# Tuning a minibinder against the methyltransferase GK2543

The starting design is a helical minibinder of 80 residues, modelled against GK2543, an uncharacterized methyltransferase from Geobacillus kaustophilus.

Target sequence: MGREFLDLFEQWAESYDRSVEGYDEQYRDVFAGYDRILSTVADKAGQVVLEFGVGTGNLTKKLLERGKQVYGIEPSAPMRKKAAEKLSGRAVILDGDFLQFPTPPEPIDTIASTYAFHHLTDAEKDEALAKYSQLLHPGGKIVFADTAFRDKEAFRQAIEEARARGFHDLADDLEREYYTTLDVLASLFSKHGFSASFAQQNAFVWVMEAVKQTT

Starting design: MSKDEVYEKLREAFALTRSNFFRFIGRKHVRYFKENKLSLSEIAKFLTDMYDYLRKNYFPSDSPFLIALAKLIEDVEESL

In silico complex, binder last:
Amino acid sequence: MGREFLDLFEQWAESYDRSVEGYDEQYRDVFAGYDRILSTVADKAGQVVLEFGVGTGNLTKKLLERGKQVYGIEPSAPMRKKAAEKLSGRAVILDGDFLQFPTPPEPIDTIASTYAFHHLTDAEKDEALAKYSQLLHPGGKIVFADTAFRDKEAFRQAIEEARARGFHDLADDLEREYYTTLDVLASLFSKHGFSASFAQQNAFVWVMEAVKQTT
Amino acid sequence: MSKDEVYEKLREAFALTRSNFFRFIGRKHVRYFKENKLSLSEIAKFLTDMYDYLRKNYFPSDSPFLIALAKLIEDVEESL
């Protein structure tokens, strides 16, 4: 029986929040300013929020502290359980992902996510934004924080620097995941009727605010 | 199948979960396998236990993640 897997799984599940708080050396710069970045996203969000990639509820908690209503989407059952415990049931947290999710029972004014949109290919990002445009009224918005790069040269340089520092897990993630450039993101937002702005938060992470325009 | 190919495919499988948590779990397991220098036979046993636990508790067997993990286990076992 898989006691060795179970023991490691439980140990690492318990340590997950510590990892996002900078205790993994390879990812420290990615999570630099984590609490401030979450607060920035929470401050920019409107009153009724659809949140993707809830995780253990760190952004969710900041949204609730600001009096906002949150519909959370999280594909990981262990994370939904931890989030429900952390939040004392104050947010609806459902199974789903960026592309396949239950429609909220009321109009939303913000779609928010942190550290997760890079999981989607550019084609999947395009599909997601088409769905979000249909859900949001004019003046509604997307507020994301995620790793992105000014251009392809900055992206290549980030990979080279990670390898030079011996951060092979980070370098492999940068190459394997679907990180992209600001030009691609801006084009995708514009294609779906959003006007987007980008504010750099650290060496990796940008806060993206995309407001749905009137036609 | 080389160990490097196993590590790559394991992380690809975890990416299919679309979950930051399971991607983190995938990275931790690859690091564990490398640091403890597990043989392909030991990795296959570990992955079988992983599959059984995750299928029982978190994922349907027809999920893309568990399909990919099952395929990886078969490929590793065929390499032994």
């Amino acid at each position: 029986m898989g006691r060795e897997f179970l023991d490691l799984f439980e140990q690492w599940a318990e340590s997950y929040d510590r990892s996002v708080e900078g205790y993994d050396e390879q990812y420290r710069d990615v999570f630099a300013g984590y609490d401030r970045i979450l607060s920035t996203v929470a401050d920019k969000a409107g009153q009724v929020v659809l949140e993707f990639g809830v995780g253990t509820g760190n952004l969710t908690k900041k949204l609730l502290e600001r009096g906002k209503q949150v519909y959370g989407i999280e594909p990981s059952a262990p994370m939904r359980k931890k989030a429900a415990e952390k939040l004392s049931g104050r947010a609806v947290i459902l199974d789903g992902d960026f592309l396949q999710f239950p429609t909220p029972p009321e109009p939303i004014d913000t779609i928010a996510s942190t550290y997760a949109f890079h999981h989607l290919t550019d084609a999947e990002k395009d599909e997601a934004l088409a769905k979000y445009s249909q859900l949001l009224h004019p003046g509604g918005k997307i507020v994301f924080a995620d790793t992105a790069f000014r251009d392809k040269e900055a992206f290549r340089q980030a990979i080279e620097e990670a390898r030079a520092r011996g951060f092979h897990d980070l370098a492999d993630d940068l190459e394997r995941e679907y990180y992209t450039t600001l030009d691609v993101l801006a084009s995708l937002f514009s294609k779906h009727g959003f006007s987007a702005s980008f504010a750099q938060q650290n060496a990796f992470v940008w806060v993206m605010e995309a407001v749905k325009q009137t036609t | 199948m080389s160990k490097d190919e196993v590590y790559e495919k394991l992380r690809e499988a975890f990416a299919l979960t679309r979950s930051n948590f399971f991607r983190f779990i995938g990275r931790k397991h690859v690091r564990y396998f490398k640091e403890n220098k597990l043989s392909l036979s030991e990795i296959a046993k570990f992955l079988t236990d992983m599959y059984d636990y995750l299928r029982k508790n978190y994922f349907p067997s027809d999920s893309p993640f568990l399909i990919a993990l099952a395929k990886l286990i078969e490929d590793v076992e065929e390499s032994l």

The binder's second helix supplies much of the interface. Its F21, F22, F24, I25 and Y32 cover a hydrophobic surface that includes target L8, F9, W12 and Y16, while the third helix gathers around target F5. On the polar side, binder N20 and R23 hydrogen bond to target H119, and several binder arginines pair with acidic target residues.

All structures and effects here are computed rather than measured, with each effect resting on a model's assessment of the predicted interface. Each mutant is made from, and compared with, the current lead, meaning the best design so far.

## R23S

Serine in place of binder R23, in the second helix, leaves predicted affinity about the same. The arginine lies against target H119, hydrogen bonds to it and forms a salt bridge with target E177, whereas serine hardly reaches either. This suggests that the arginine's contacts bring little net benefit.

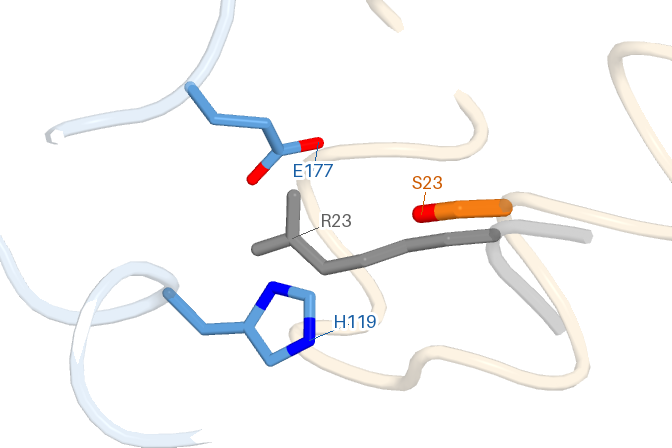
R23S beside target H119 and E177, with the old side chain in gray, the new one in orange and target residues in blue. In every panel, a dashed line is a polar contact in that particular model; a bond that most other predictions lack is treated as absent in the text.

## N20S

The predicted effect of N20S, at the start of the second helix, is neutral. Serine keeps the hydrogen bond to target H119 but gives up asparagine's packing there and its bond to the backbone of target Y115. A smaller polar side chain appears sufficient.

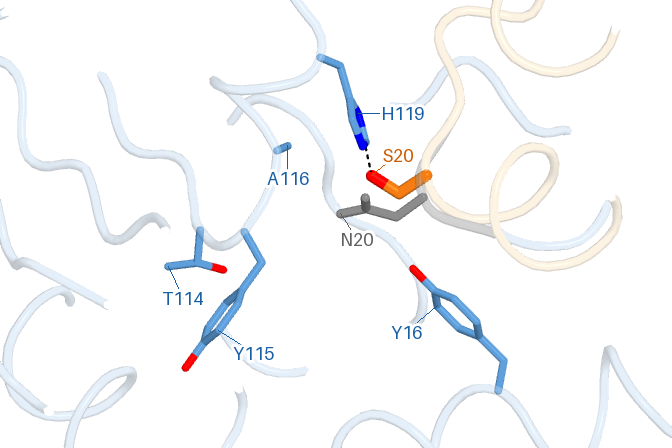
N20S with target Y16, Y115 and H119.

## R31S

R31S, farther along that helix, makes little difference to the calculation. Salt bridges to target D24 and D169 disappear, and serine finds no lasting partner. A new salt bridge between binder E12 and target R176 may compensate. The starting design remains the current lead.

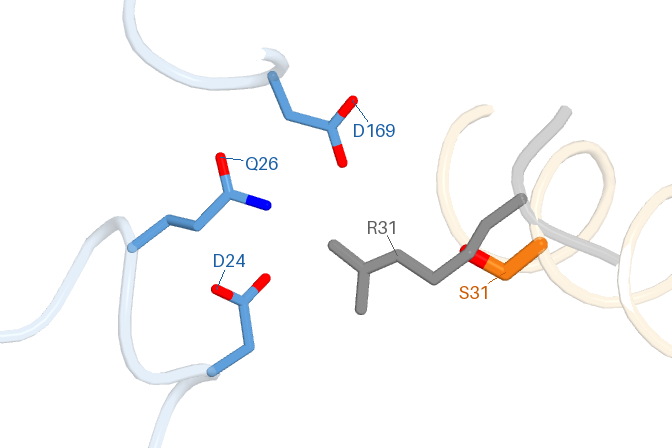
R31S with target D24, Q26 and D169.

## R23E

With R23E, predicted affinity rises sharply, and this mutant becomes the current lead. Glutamate loses arginine's contacts with target H119 and puts a negative charge near target E177, which would ordinarily be unfavorable. Elsewhere, binder R11 gains a salt bridge to target D169, binder A15 meets target R176, and binder R18 gains a backbone hydrogen bond to target H119 while leaving target D97. The benefit may come from this wider adjustment, since the local contacts do not explain it.

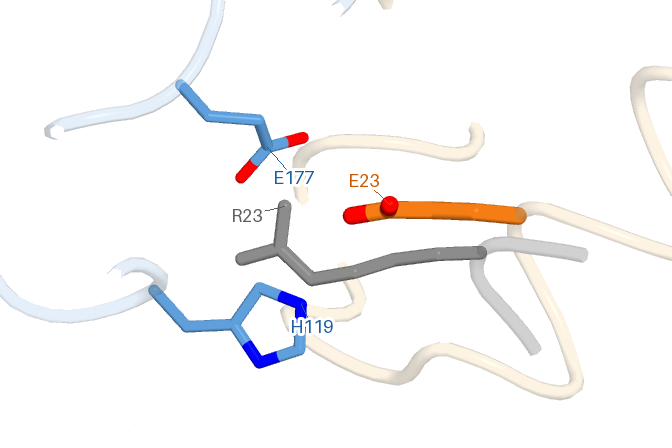
R23E with target H119 and E177.

## E23Q

Changing the new glutamate to glutamine, E23Q, holds predicted affinity level. The neutral amide removes the like-charge pairing and hydrogen bonds to target H119 and E177. Because glutamine matches glutamate while serine only matches arginine, side-chain size and shape may matter more here than negative charge. The current lead keeps E23.

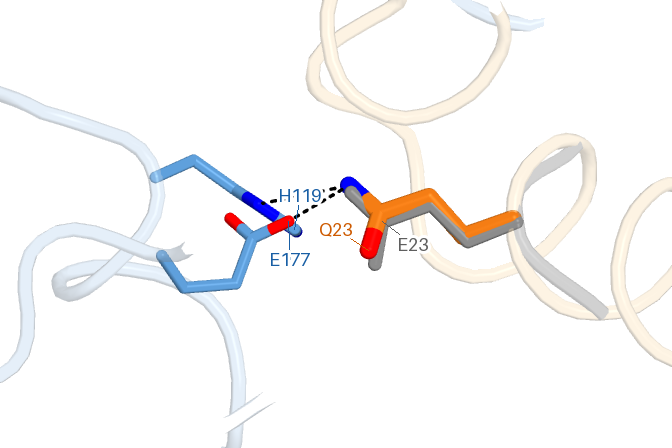
E23Q with target H119 and E177.

## S19N

S19N, in the loop before the second helix, is neither favored nor disfavored by the calculation. Serine only grazes target S76 and H119, while asparagine forms a hydrogen bond to target E74. That bond may simply repay the cost of taking polar groups out of water.

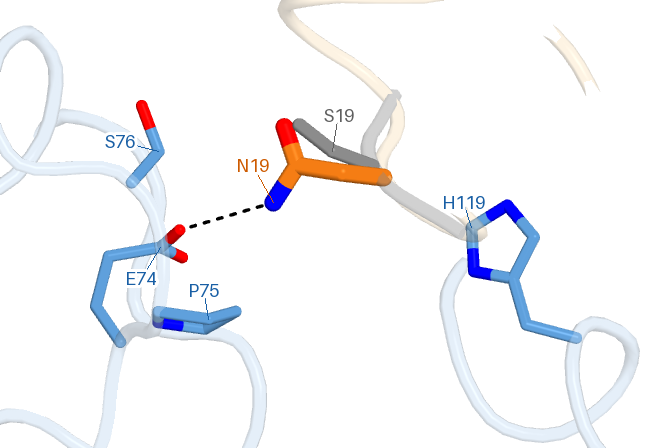
S19N with target E74, P75, S76 and H119.

## F24N

Predicted affinity falls with F24N in the second helix. The phenylalanine ring rests against target W12, Y16 and S19, and asparagine retains only the Y16 contact. A small polar amide is probably a poor cover for this aromatic surface, so F24 stays.

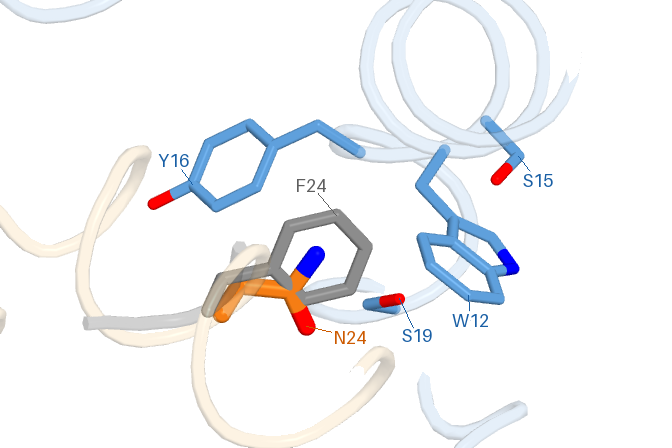
F24N with target W12, S15, Y16 and S19.

## R31H

R31H has no appreciable predicted effect. Histidine replaces the salt bridges to target D24 and D169 with a hydrogen bond to D169. As with serine, the result suggests that these salt bridges are dispensable.

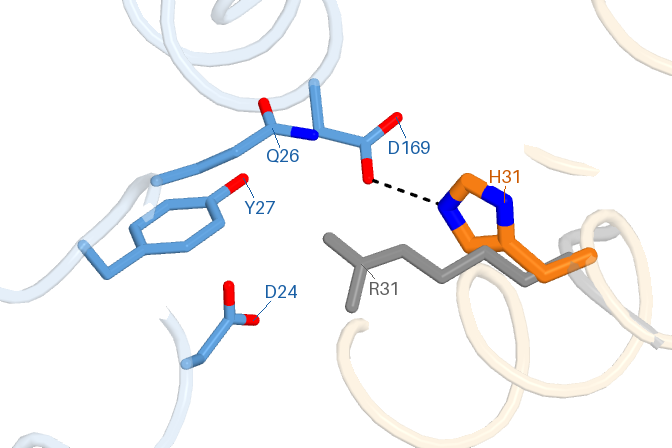
R31H with target D24, Q26, Y27 and D169.

## N20P

The calculation strongly disfavors N20P. Asparagine hydrogen bonds to target H119 and the backbone of target Y115, but the mutant cannot be placed reliably on the target, so its contacts are unknown. Unlike the tolerated serine, proline cannot donate a hydrogen bond, and it also restricts the backbone. Either property could be responsible.

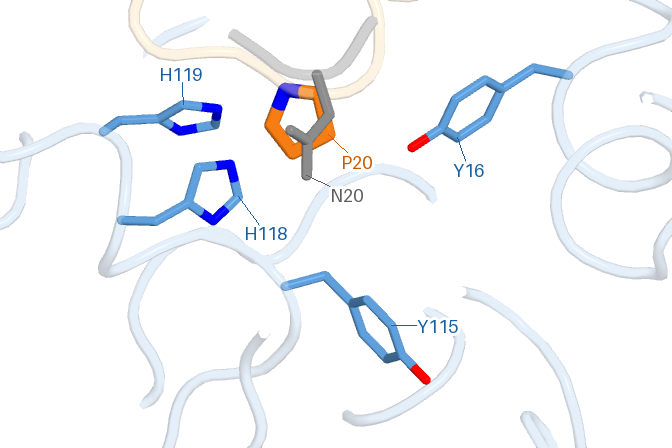
N20P with target Y16, Y115, H118 and H119.

## R31K

For R31K, the predicted effect is negative. Lysine preserves the positive charge but makes no persistent contact with target D24, D169 or any other target residue. Serine and histidine also lose the salt bridges without a penalty, though serine is tested before R23E, so the lost contacts alone do not explain this result.

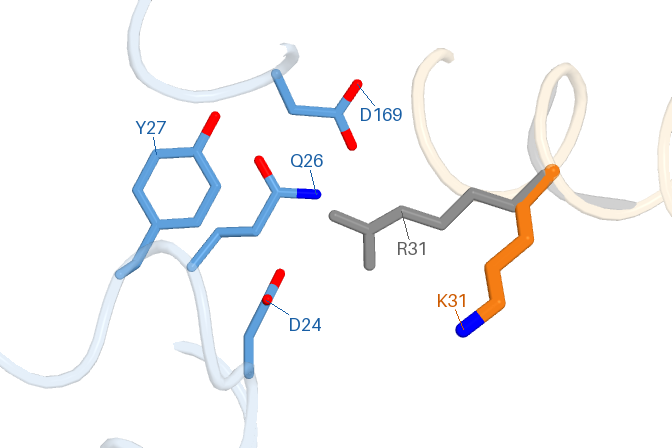
R31K with target D24, Q26, Y27 and D169.

## Y58I

Predicted affinity is essentially unchanged by Y58I in the third helix. Tyrosine contacts target F9, A77 and P78, and isoleucine still reaches F9 and P78. Hydrophobic contact seems to be enough here, without an aromatic ring.

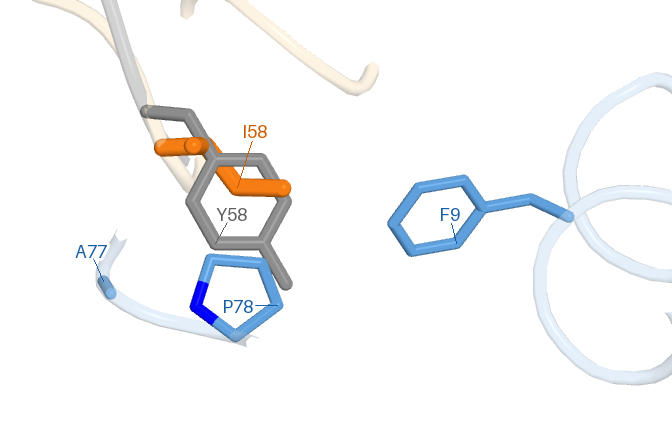
Y58I with target F9, A77 and P78.

## Y32I

The same exchange in the second helix, Y32I, makes predicted affinity fall steeply. Tyrosine lies across target L8 and W12 and, in the current lead, hydrogen bonds to target E4. Isoleucine touches only W12. The shorter, branched side chain probably cannot span this stretch of the target helix.

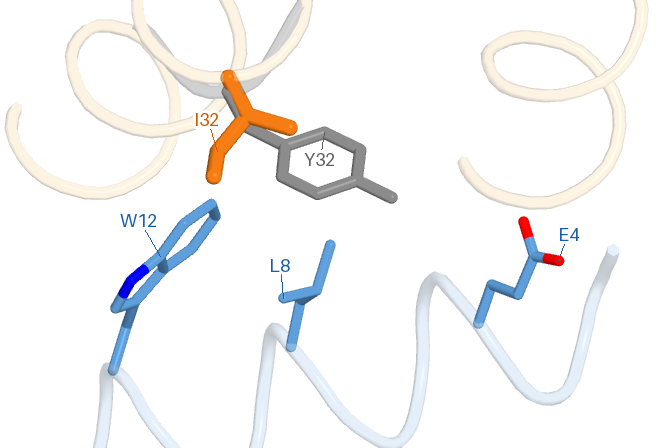
Y32I with target E4, L8 and W12.

## E8R

E8R, a charge reversal in the first helix, is slightly favored by the calculation and joins R23E in the current lead. Although binder E8 pairs with target R176 in the starting design, it has no stable target partner by this stage, and neither does the arginine. The contacts leave this small gain unexplained.

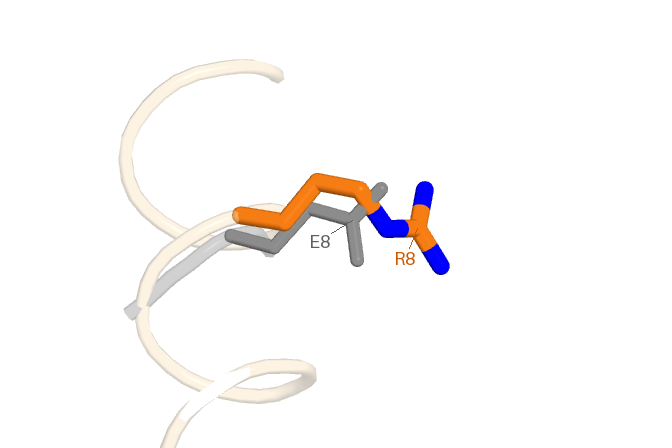
E8R, with no target residue near enough to be drawn.

## K9R

At the next position, K9R is neutral in the calculation. Neither lysine nor arginine engages the target consistently, and the charge is conserved, which fits the lack of change.

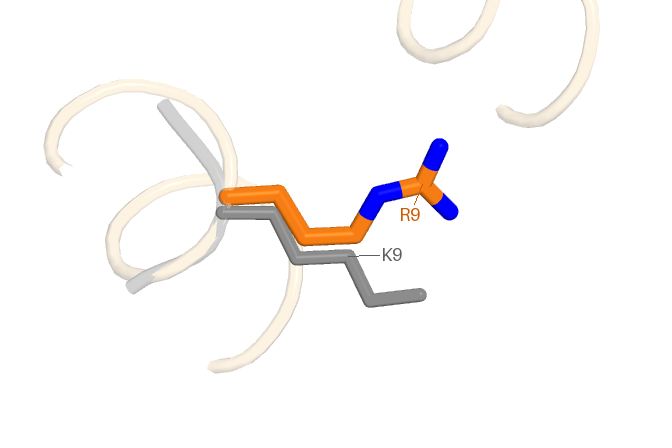
K9R, with no target residue close enough to show.

## L38K

L38K, in the loop after the second helix, leaves predicted affinity about where it is. Leucine has no regular target contact, while lysine forms a salt bridge with target E4. Meanwhile, the bridge between binder R27 and target D24 is lost, so gains and losses may cancel.

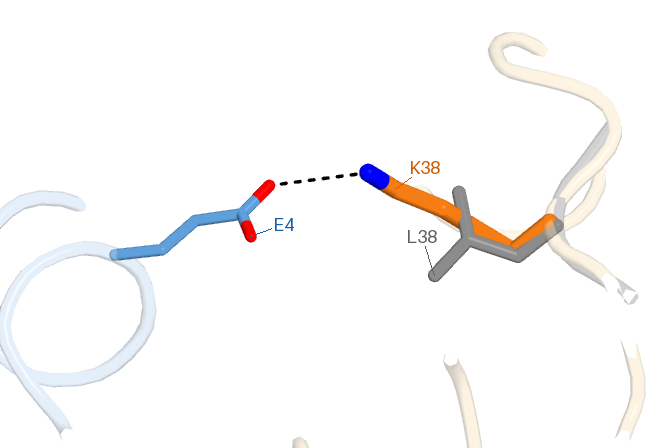
L38K with target E4.

## H29S

The predicted effect of H29S in the second helix is positive, and the substitution is carried into the current lead. Histidine sits against target F5 and W12, whereas serine keeps only W12. A smaller side chain might ease crowding or avoid burying a polar ring among these aromatics, but the contacts themselves show no clear cause.

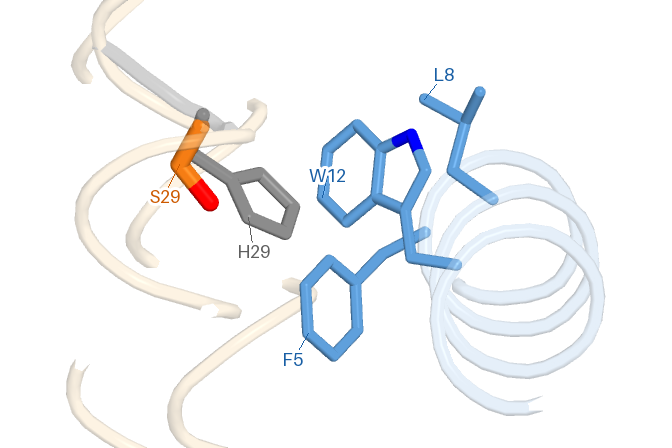
H29S with target F5, L8 and W12.

## The final design

The best design of the series is E8R+R23E+H29S. The calculation favors it by a wide margin over the start, and its interface is predicted with confidence. R23E gives the large step, H29S a clear further one and E8R a slight one.

Final sequence: MSKDEVYRKLREAFALTRSNFFEFIGRKSVRYFKENKLSLSEIAKFLTDMYDYLRKNYFPSDSPFLIALAKLIEDVEESL

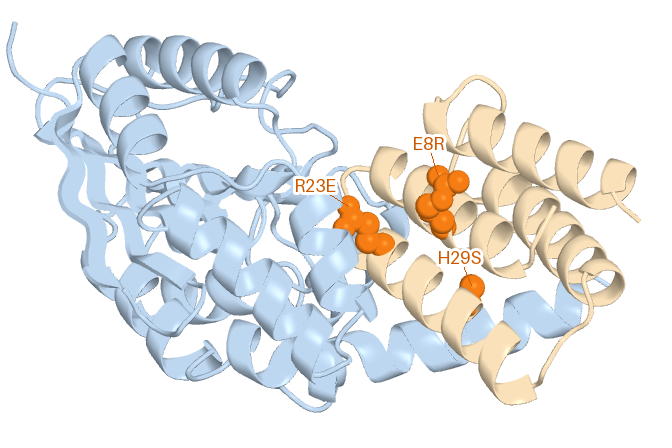
The whole final complex, with the target in pale blue, the binder in pale orange and the side chains of E8R+R23E+H29S as orange spheres.

## What this target wants from a binder

The predictions favor broad hydrophobic coverage of target F5, L8, F9, W12 and Y16. Aromatic side chains at binder positions 24 and 32 have the most direct support, since asparagine at the first and especially isoleucine at the second lower predicted affinity. Binder F21, F22, I25, F46, M50, Y53 and L54 complete the modelled surface, although no mutant tests them. Position 58 accepts an aliphatic side chain, and position 29 does better with a small serine than with histidine.

Near target H119, the calculation favors a small hydrogen-bonding residue at binder position 20, either asparagine or serine, and strongly disfavors proline. At position 23 it prefers a medium-length polar side chain, glutamate or glutamine, to arginine or serine, even with acidic target residues nearby.

Binder R11, R18, R27 and R31 form salt bridges in the final model, but charge pairing alone is a poor guide to predicted affinity. Adding a bridge at position 38 brings no gain, arginine at position 8 is slightly favored without a steady partner, and at position 31 serine and histidine are tolerated while the seemingly conservative lysine is best avoided.